User: The target is hydrophobin from Terfezia boudieri ATCC MYA-4762.

Target sequence: MQLLTLAALTLSLFTTLTIADLTHQPTCHTTVYTCKGNIKCCTMPLQTGGTADVAAYCSPLNMTEQGCGVLNPICCRYDAEEALTPRGFTYLGCSNPGITHL

Starting antibody Fv: VH: EVKLLESGGGLVQPGGSLKLSCAASGFTISNYYMNWVRQAPGKGLEWIGEIKPKEGKTNYTPSLKDKFIISRDNAKNTLYLQMIKVRSEDTALYYCVREDVKTYYFDSWGQGTLVTVSA VL: QAVVTQESALTTSPGETVTLTCRSSTGAVTTANAANWVQEKPDHLFTGLIGGTSNRVPGVPARFSGSLIGDKAALTITGAQTEDEAIYFCALLIVNVTVFGGGTKLTVL

Predicted structure:
Amino acid sequence: MQLLTLAALTLSLFTTLTIADLTHQPTCHTTVYTCKGNIKCCTMPLQTGGTADVAAYCSPLNMTEQGCGVLNPICCRYDAEEALTPRGFTYLGCSNPGITHL
Amino acid sequence: EVKLLESGGGLVQPGGSLKLSCAASGFTISNYYMNWVRQAPGKGLEWIGEIKPKEGKTNYTPSLKDKFIISRDNAKNTLYLQMIKVRSEDTALYYCVREDVKTYYFDSWGQGTLVTVSA
Amino acid sequence: QAVVTQESALTTSPGETVTLTCRSSTGAVTTANAANWVQEKPDHLFTGLIGGTSNRVPGVPARFSGSLIGDKAALTITGAQTEDEAIYFCALLIVNVTVFGGGTKLTVL
């Protein structure tokens, strides 16, 4: 009698918590970029010291649908000049992408 | 000399389909953004979509994406616009437009080809 | 749906400086919007003028210039000529879709 009652109580609590978690999901916000070329994920922000057109220390791979994570998204032309450095790839012909939150 | 020549327009019934061509000369189309733009009678310009350089990804105005298919044949240096289940509001002049990858200007326009959708 | 807004009509005189503007419903226009300017003359003769905000197409007269003014893209004609009477369209790149404005009819009297 008490063992069946305790099992029913624990199942009810677990079911209640699961239902509450599913019905209280946060709204998703999607960041969408405007870039005619390719978005590179770079350890540095766009270099603005001399010119505003250099992407420094980037992955050679284009940004995926998962974004750049903690890296900086930089918009580079399809014909951007690429140079390999000890810290990663550097691209000439880049700019900050447009950012829109949906 | 850069030239763009559209063709394949004409009279089509509602619900029909039509494939437009744009013959390019004086440049290699896979090195540029190639665009389709239309102008309905008495209206302004409407961007239909693009095909990107190299890999050739396409992109469309969202409201039009199920109505049009952009493709190209690099061997023929020709851009295409497939029109699907046309409606009367698709009556327009259709333009092929080259866009530069460095400066992004629309630097070459074809003469346009007229599509008339009439029952 | 993003909307690009231009003046419906402007009137100027030969020799005057006139500025056409191009506004986005999504916010301030920046260089990321790669503003384009295109001229339409009769009969549906389209000529590209400016792209990437300020890059003039080769062969376009130097009196045409593109810029950002406040939150808008702008086409400035410095010393307008009678042959500049035309319809001017702007286009903005917004979320990787090109959106044309409604066009500005420029009259040169």

All structures and binding changes here are computed, not measured.

Does VH K102T, numbered sequentially along its chain, strengthen binding to the target?

Reply: No, predicted binding gets weaker. VH K102, in CDR-H3, lies against target D79 and forms a salt bridge with it. Threonine is shorter and uncharged, and the variant has no reliable predicted pose. Losing that charge pair may be more than the starting interface can absorb. The starting design remains the current lead.

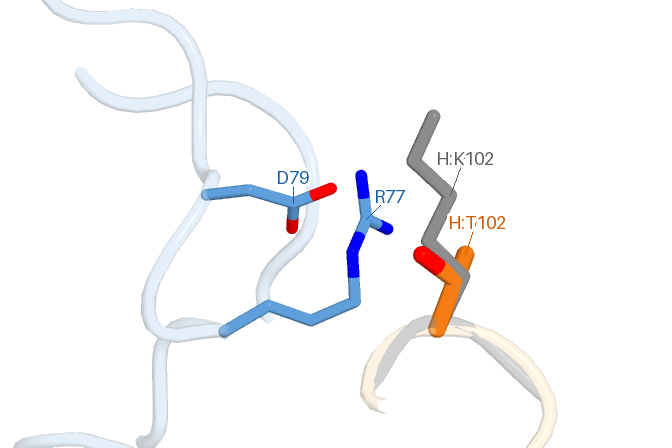
VH K102T overlaid on the earlier pose near target R77 and D79, with the old side chain gray, the new one orange and target residues blue. These views use one predicted model apiece and draw its polar contacts as dashes; some don't hold up in repeat predictions, and the text doesn't count them.

User: Quick check on VH K102Y/VL N96F: gain, loss, or wash?

Reply: A predicted loss. Tyrosine cannot keep the salt bridge to target D79, and phenylalanine cannot make the hydrogen bond from VL N96, in CDR-L3, to the backbone of target C35. The variant cannot be placed with confidence, and this trial does not separate the two mutations.

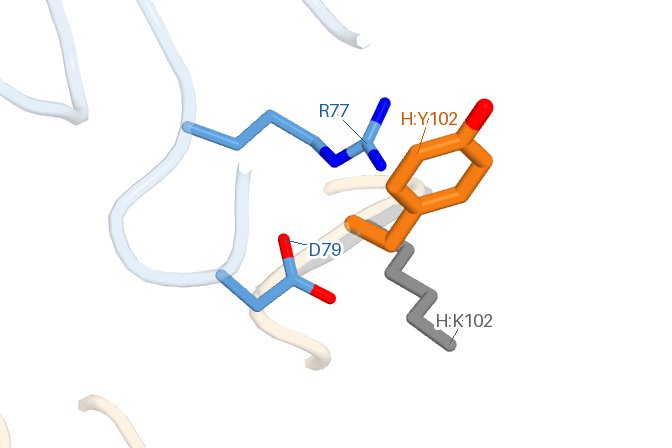
VH K102Y overlaid on the earlier pose, beside target R77 and D79.

User: Can you tell me whether VH Y104K makes this a weaker binder?

Reply: Yes, it is predicted to be weaker. The ring of VH Y104, in CDR-H3, rests against target K36. Lysine removes that broad surface and would put a positive charge near another. Both could hurt, though there is no dependable pose to show it.

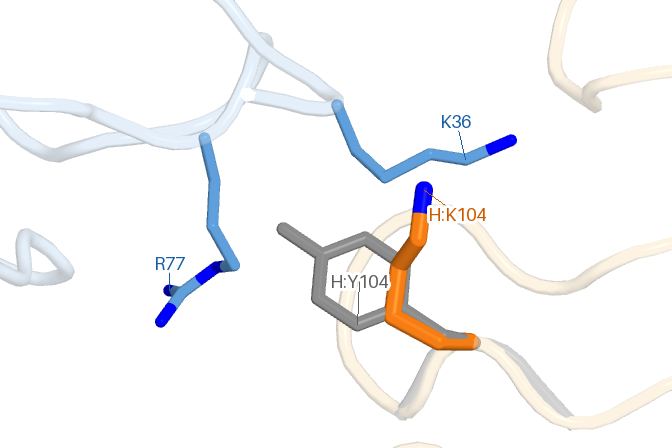
VH Y104K superimposed on the earlier pose, with target K36 and R77.

User: I only have budget for variants that improve binding. Does VH V101W/VL A32T qualify?

Reply: It doesn't; predicted binding goes down. VH V101, in CDR-H3, grazes target R77 and D79, while VL A32, in CDR-L1, brushes target T34, N96, P97 and G98. Both replacements are larger, so crowding is possible, but the variant's placement is too uncertain to blame either.

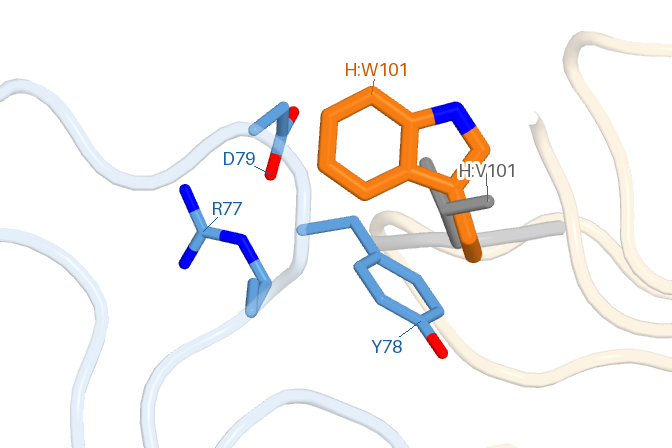
VH V101W overlaid on the earlier pose, near target R77, Y78 and D79.

User: State how VH E50R/K102L alters the interaction with the target.

Reply: The modelled interaction is diminished. VH E50, in CDR-H2, forms a salt bridge with target K36, as VH K102 does with target D79. Arginine reverses the first charge and leucine erases the second. No convincing pose emerges, plausibly because neither charge pair can form.

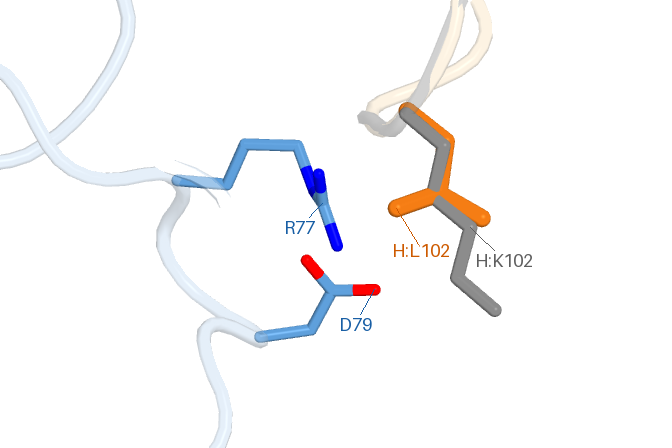
VH K102L superimposed on the earlier pose, with target R77 and D79.

User: Does VL N96F on its own strengthen binding?

Reply: No, predicted binding stays about the same. The hydrogen bond to the backbone of target C35 disappears, and phenylalanine finds no lasting contact. That bond seems dispensable here, which suggests VH K102Y was the main liability in the earlier pair. The current lead is unchanged.

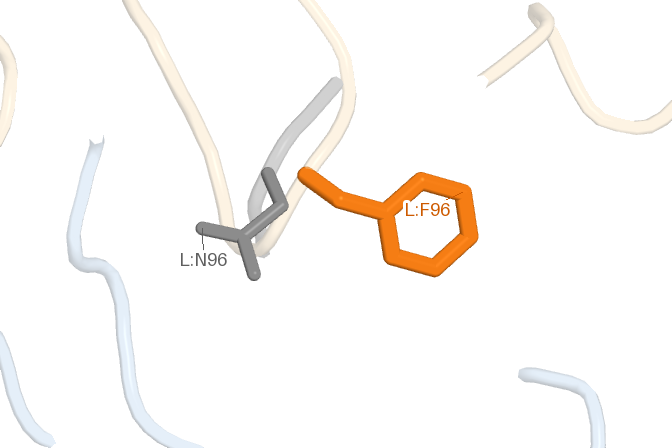
VL N96F with the old binder laid onto the new pose and no target residue near enough to draw.

User: Is VH E99R a gain, a loss, or a wash?

Reply: A loss, by prediction. VH E99, in CDR-H3, makes a salt bridge with target K36, and the arginine variant has no trustworthy pose. This single mutation replaces attraction with likely repulsion, suggesting that the target lysine favors an acidic partner here.

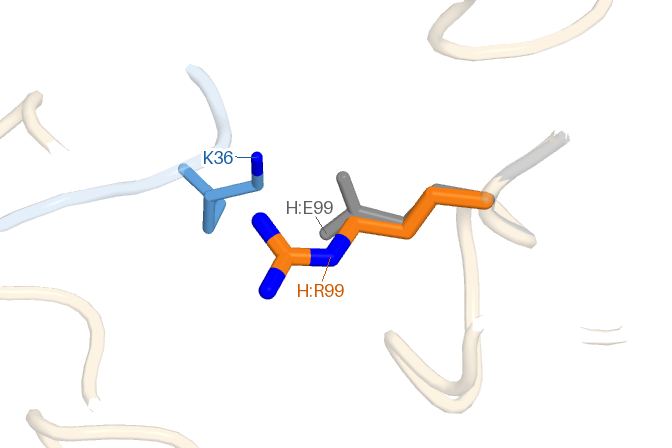
VH E99R overlaid on the earlier pose, next to target K36.

User: I wonder whether VL A32S makes this a weaker binder.

Reply: Not weaker, just about equivalent in the predictions. Like alanine, serine only skims target T34, N96, P97 and G98. Its added hydroxyl appears to find no useful partner, and the mutation is not kept.

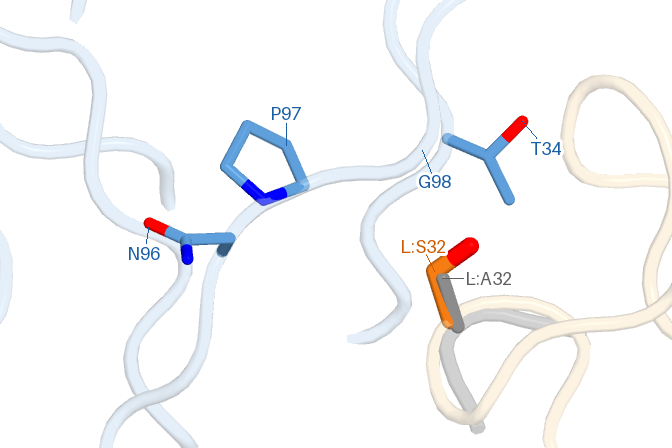
VL A32S beside target T34, N96, P97 and G98.

User: I can only keep variants that improve binding. Does VL A34Y qualify?

Reply: It qualifies; predicted binding goes up sharply. VL A34, in CDR-L1, has no consistent contact with the target. Tyrosine reaches target K36, packing against it and hydrogen bonding to its backbone, so it probably fills unused space while satisfying a polar group.

Other contacts shift too. VH Y33 moves its backbone hydrogen bond from target K36 to G37, and VH V101 settles against target D79. VH K102 keeps its salt bridge to D79 but stops packing there and sits near the positive target R77. VL V95 loses a backbone hydrogen bond to target T34. This variant becomes the current lead.

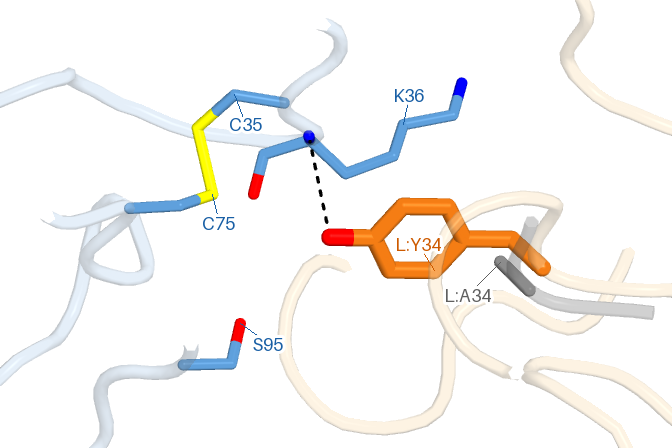
VL A34Y with target C35, K36, C75 and S95.

User: How does VH V101E/K102W alter the interaction?

Reply: The predicted interaction is greatly diminished. Glutamate would put a negative charge where VH V101 touches the acidic target D79, while bulky tryptophan removes the salt bridge from VH K102 to that same residue. Repulsion and crowding are reasonable guesses, but there is no reliable pose to check them against.

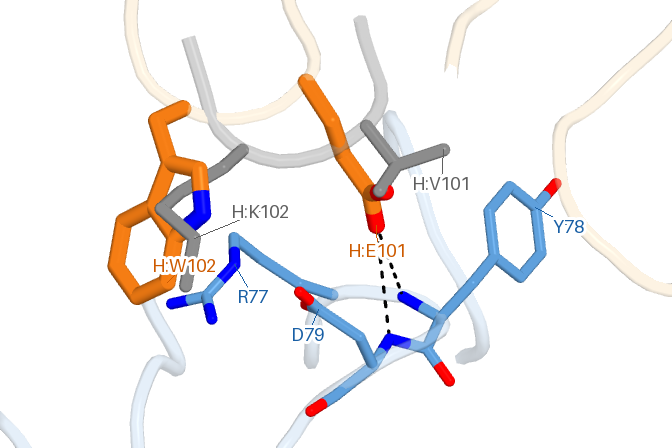
VH V101E/K102W near target R77, Y78 and D79.

User: Does VH K102T/VL L93F strengthen binding?

Reply: Yes, it strengthens predicted binding. VH T102 trades the salt bridge to target D79 for a hydrogen bond, and still packs against target R77 without bringing a like charge close. VL F93, in CDR-L3, covers target T34 and K36 as leucine did, perhaps more fully, while VL N96 stops packing against T34.

VH K102T alone hurt the starting design, so either its effect depends on its surroundings or VL L93F outweighs its cost. Both join VL A34Y in the current lead.

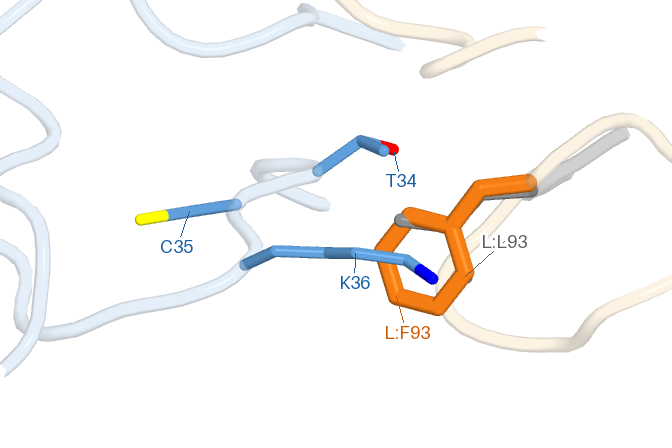
VL L93F beside target T34, C35 and K36.

User: Quick check on VL V95I/T98S: gain, loss, or wash?

Reply: A predicted wash. In CDR-L3, VL V95 packs against target V32, whereas isoleucine only brushes target V32, T34 and T100. At VL position 98, threonine and serine both make just glancing contact with target K36. These conservative mutations are not carried forward.

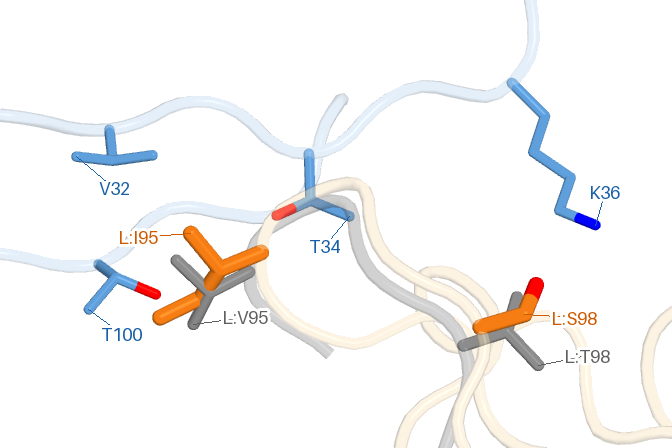
VL V95I/T98S with target V32, T34, K36 and T100.

User: Could you tell me whether VH T102Y makes this a weaker binder?

Reply: Yes, it is predicted to be far weaker. Tyrosine keeps the packing against target R77 and the hydrogen bond to target D79, and even adds packing against D79. However, VH V101 loses its packing against D79, as do VH Y104 against R77 and VL V95 against target V32. The large ring seems to fit at the expense of the wider interface.

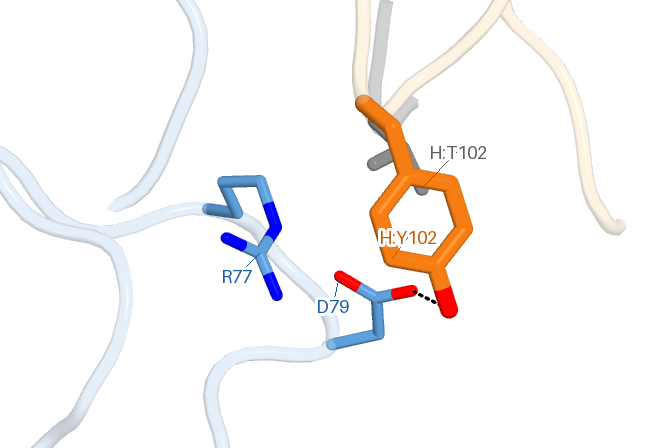
VH T102Y beside target R77 and D79.

User: My budget covers only improved binders. Does VL Y34A/N96G qualify?

Reply: It doesn't; computed binding falls steeply, and no pose is dependable. Alanine gives up the packing and backbone hydrogen bond that VL Y34 makes with target K36. Glycine removes the VL N96 side chain, which in the current lead bonds to the backbone of target Y33 and C35. The earlier single mutations point to the tyrosine as the larger loss, though glycine may also loosen its loop.

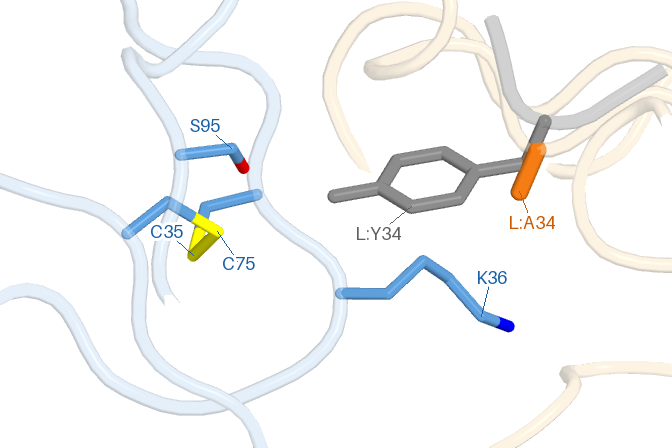
VL Y34A with target C35, K36, C75 and S95.

User: State how VH Y33V/Y104F alters the interaction.

Reply: The modelled interaction is enhanced. In CDR-H1, VH V33 keeps the contact with target Y78 but gives up tyrosine's packing against target K36 and its hydrogen bond to the G37 backbone. VH F104 still lies against target K36 and R77, without the hydrogen bond to the K36 backbone.

Meanwhile, VH K52 and V101 gain packing against target Y78. A closer fit around that ring may outweigh the lost bonds, though neither mutation can be credited alone. Both enter the current lead.

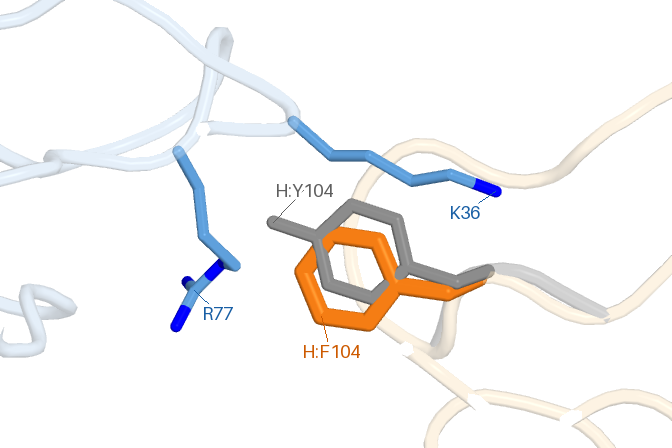
VH Y104F beside target K36 and R77.

User: Does VH V101F/VL N96Y strengthen binding?

Reply: No, predicted binding gets much weaker. VH F101 touches target Y78 and D79 as valine did, but VL Y96 loses the bonds to the backbone of target Y33 and C35 and finds no stable replacement. VH T102 gains packing against target R77 yet loses its hydrogen bond to D79. VH V33 stops packing against target Y78, and VH F104 against R77. Extra bulk may displace these neighbors, but the two mutations' shares are unresolved.

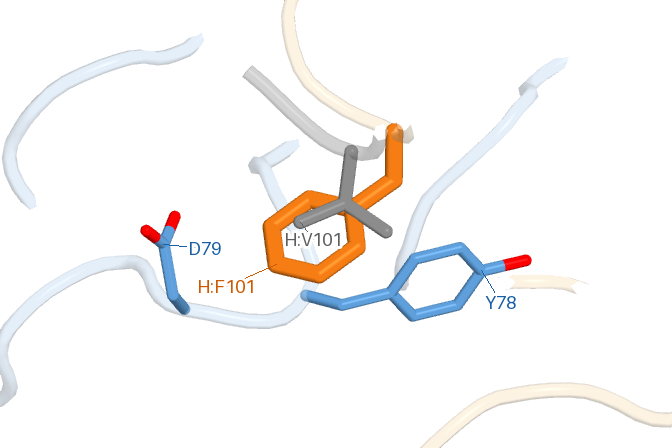
VH V101F beside target Y78 and D79.

User: And VH V101Y/F104L: gain, loss, or wash?

Reply: A large predicted loss. VH Y101 keeps valine's packing against target D79 but not Y78, and VH L104 keeps phenylalanine's against target K36 but not R77. VL Y34 picks up a contact with target C35, apparently too little to compensate. The small branched residue and the flat ring seem better suited to their original places.

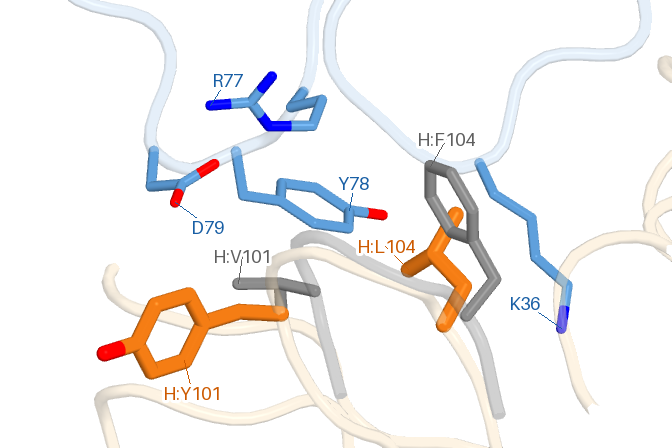
VH V101Y/F104L with target K36, R77, Y78 and D79.

User: Which design comes out best overall?

Reply: The current lead, carrying VH Y33V/K102T/Y104F and VL A34Y/L93F. It is predicted to bind far better than the starting design, and its interface is modelled with confidence.

Final sequence: VH: EVKLLESGGGLVQPGGSLKLSCAASGFTISNYVMNWVRQAPGKGLEWIGEIKPKEGKTNYTPSLKDKFIISRDNAKNTLYLQMIKVRSEDTALYYCVREDVTTFYFDSWGQGTLVTVSA VL: QAVVTQESALTTSPGETVTLTCRSSTGAVTTANYANWVQEKPDHLFTGLIGGTSNRVPGVPARFSGSLIGDKAALTITGAQTEDEAIYFCALFIVNVTVFGGGTKLTVL

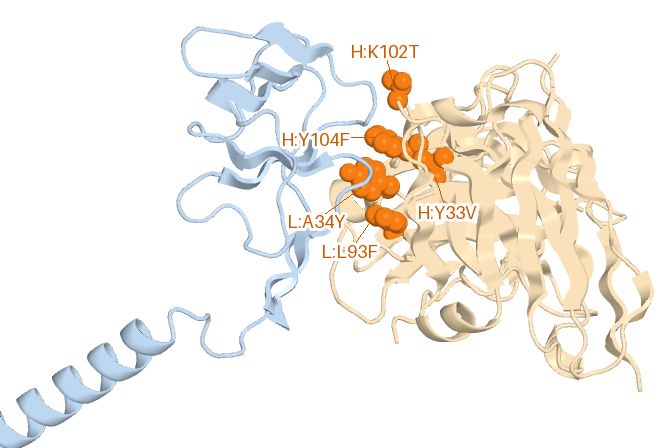
The whole final complex, with the target pale blue, the binder pale orange and side chains that differ from the start as orange spheres.

User: What does this target want from a binder?

Reply: The predictions favor surrounding target K36, whose charged tip, hydrocarbon stem and backbone each offer a contact. An acid at VH 99 pairs with the charge, while aromatic rings at VL 34, VL 93 and VH 104 pack against the residue. VL Y34, which also bonds to its backbone, is the clearest single gain.

Along target R77, Y78 and D79, they favor compact side chains. Valines at VH 33 and 101 join VH K52 and P53 around Y78, and neutral VH T102 hydrogen bonds to D79, though that threonine succeeds only alongside VL Y34 and F93. VL V95 against target V32 and VL N96 against the target backbone complete the interface and appear more tolerant of change.

The predictions disfavor positive charges near target K36, and variants with large aromatics at VH 101 or 102 consistently fare worse, although most carry a second mutation. Keeping the packing around target K36 and Y78 appears to matter more than keeping every hydrogen bond.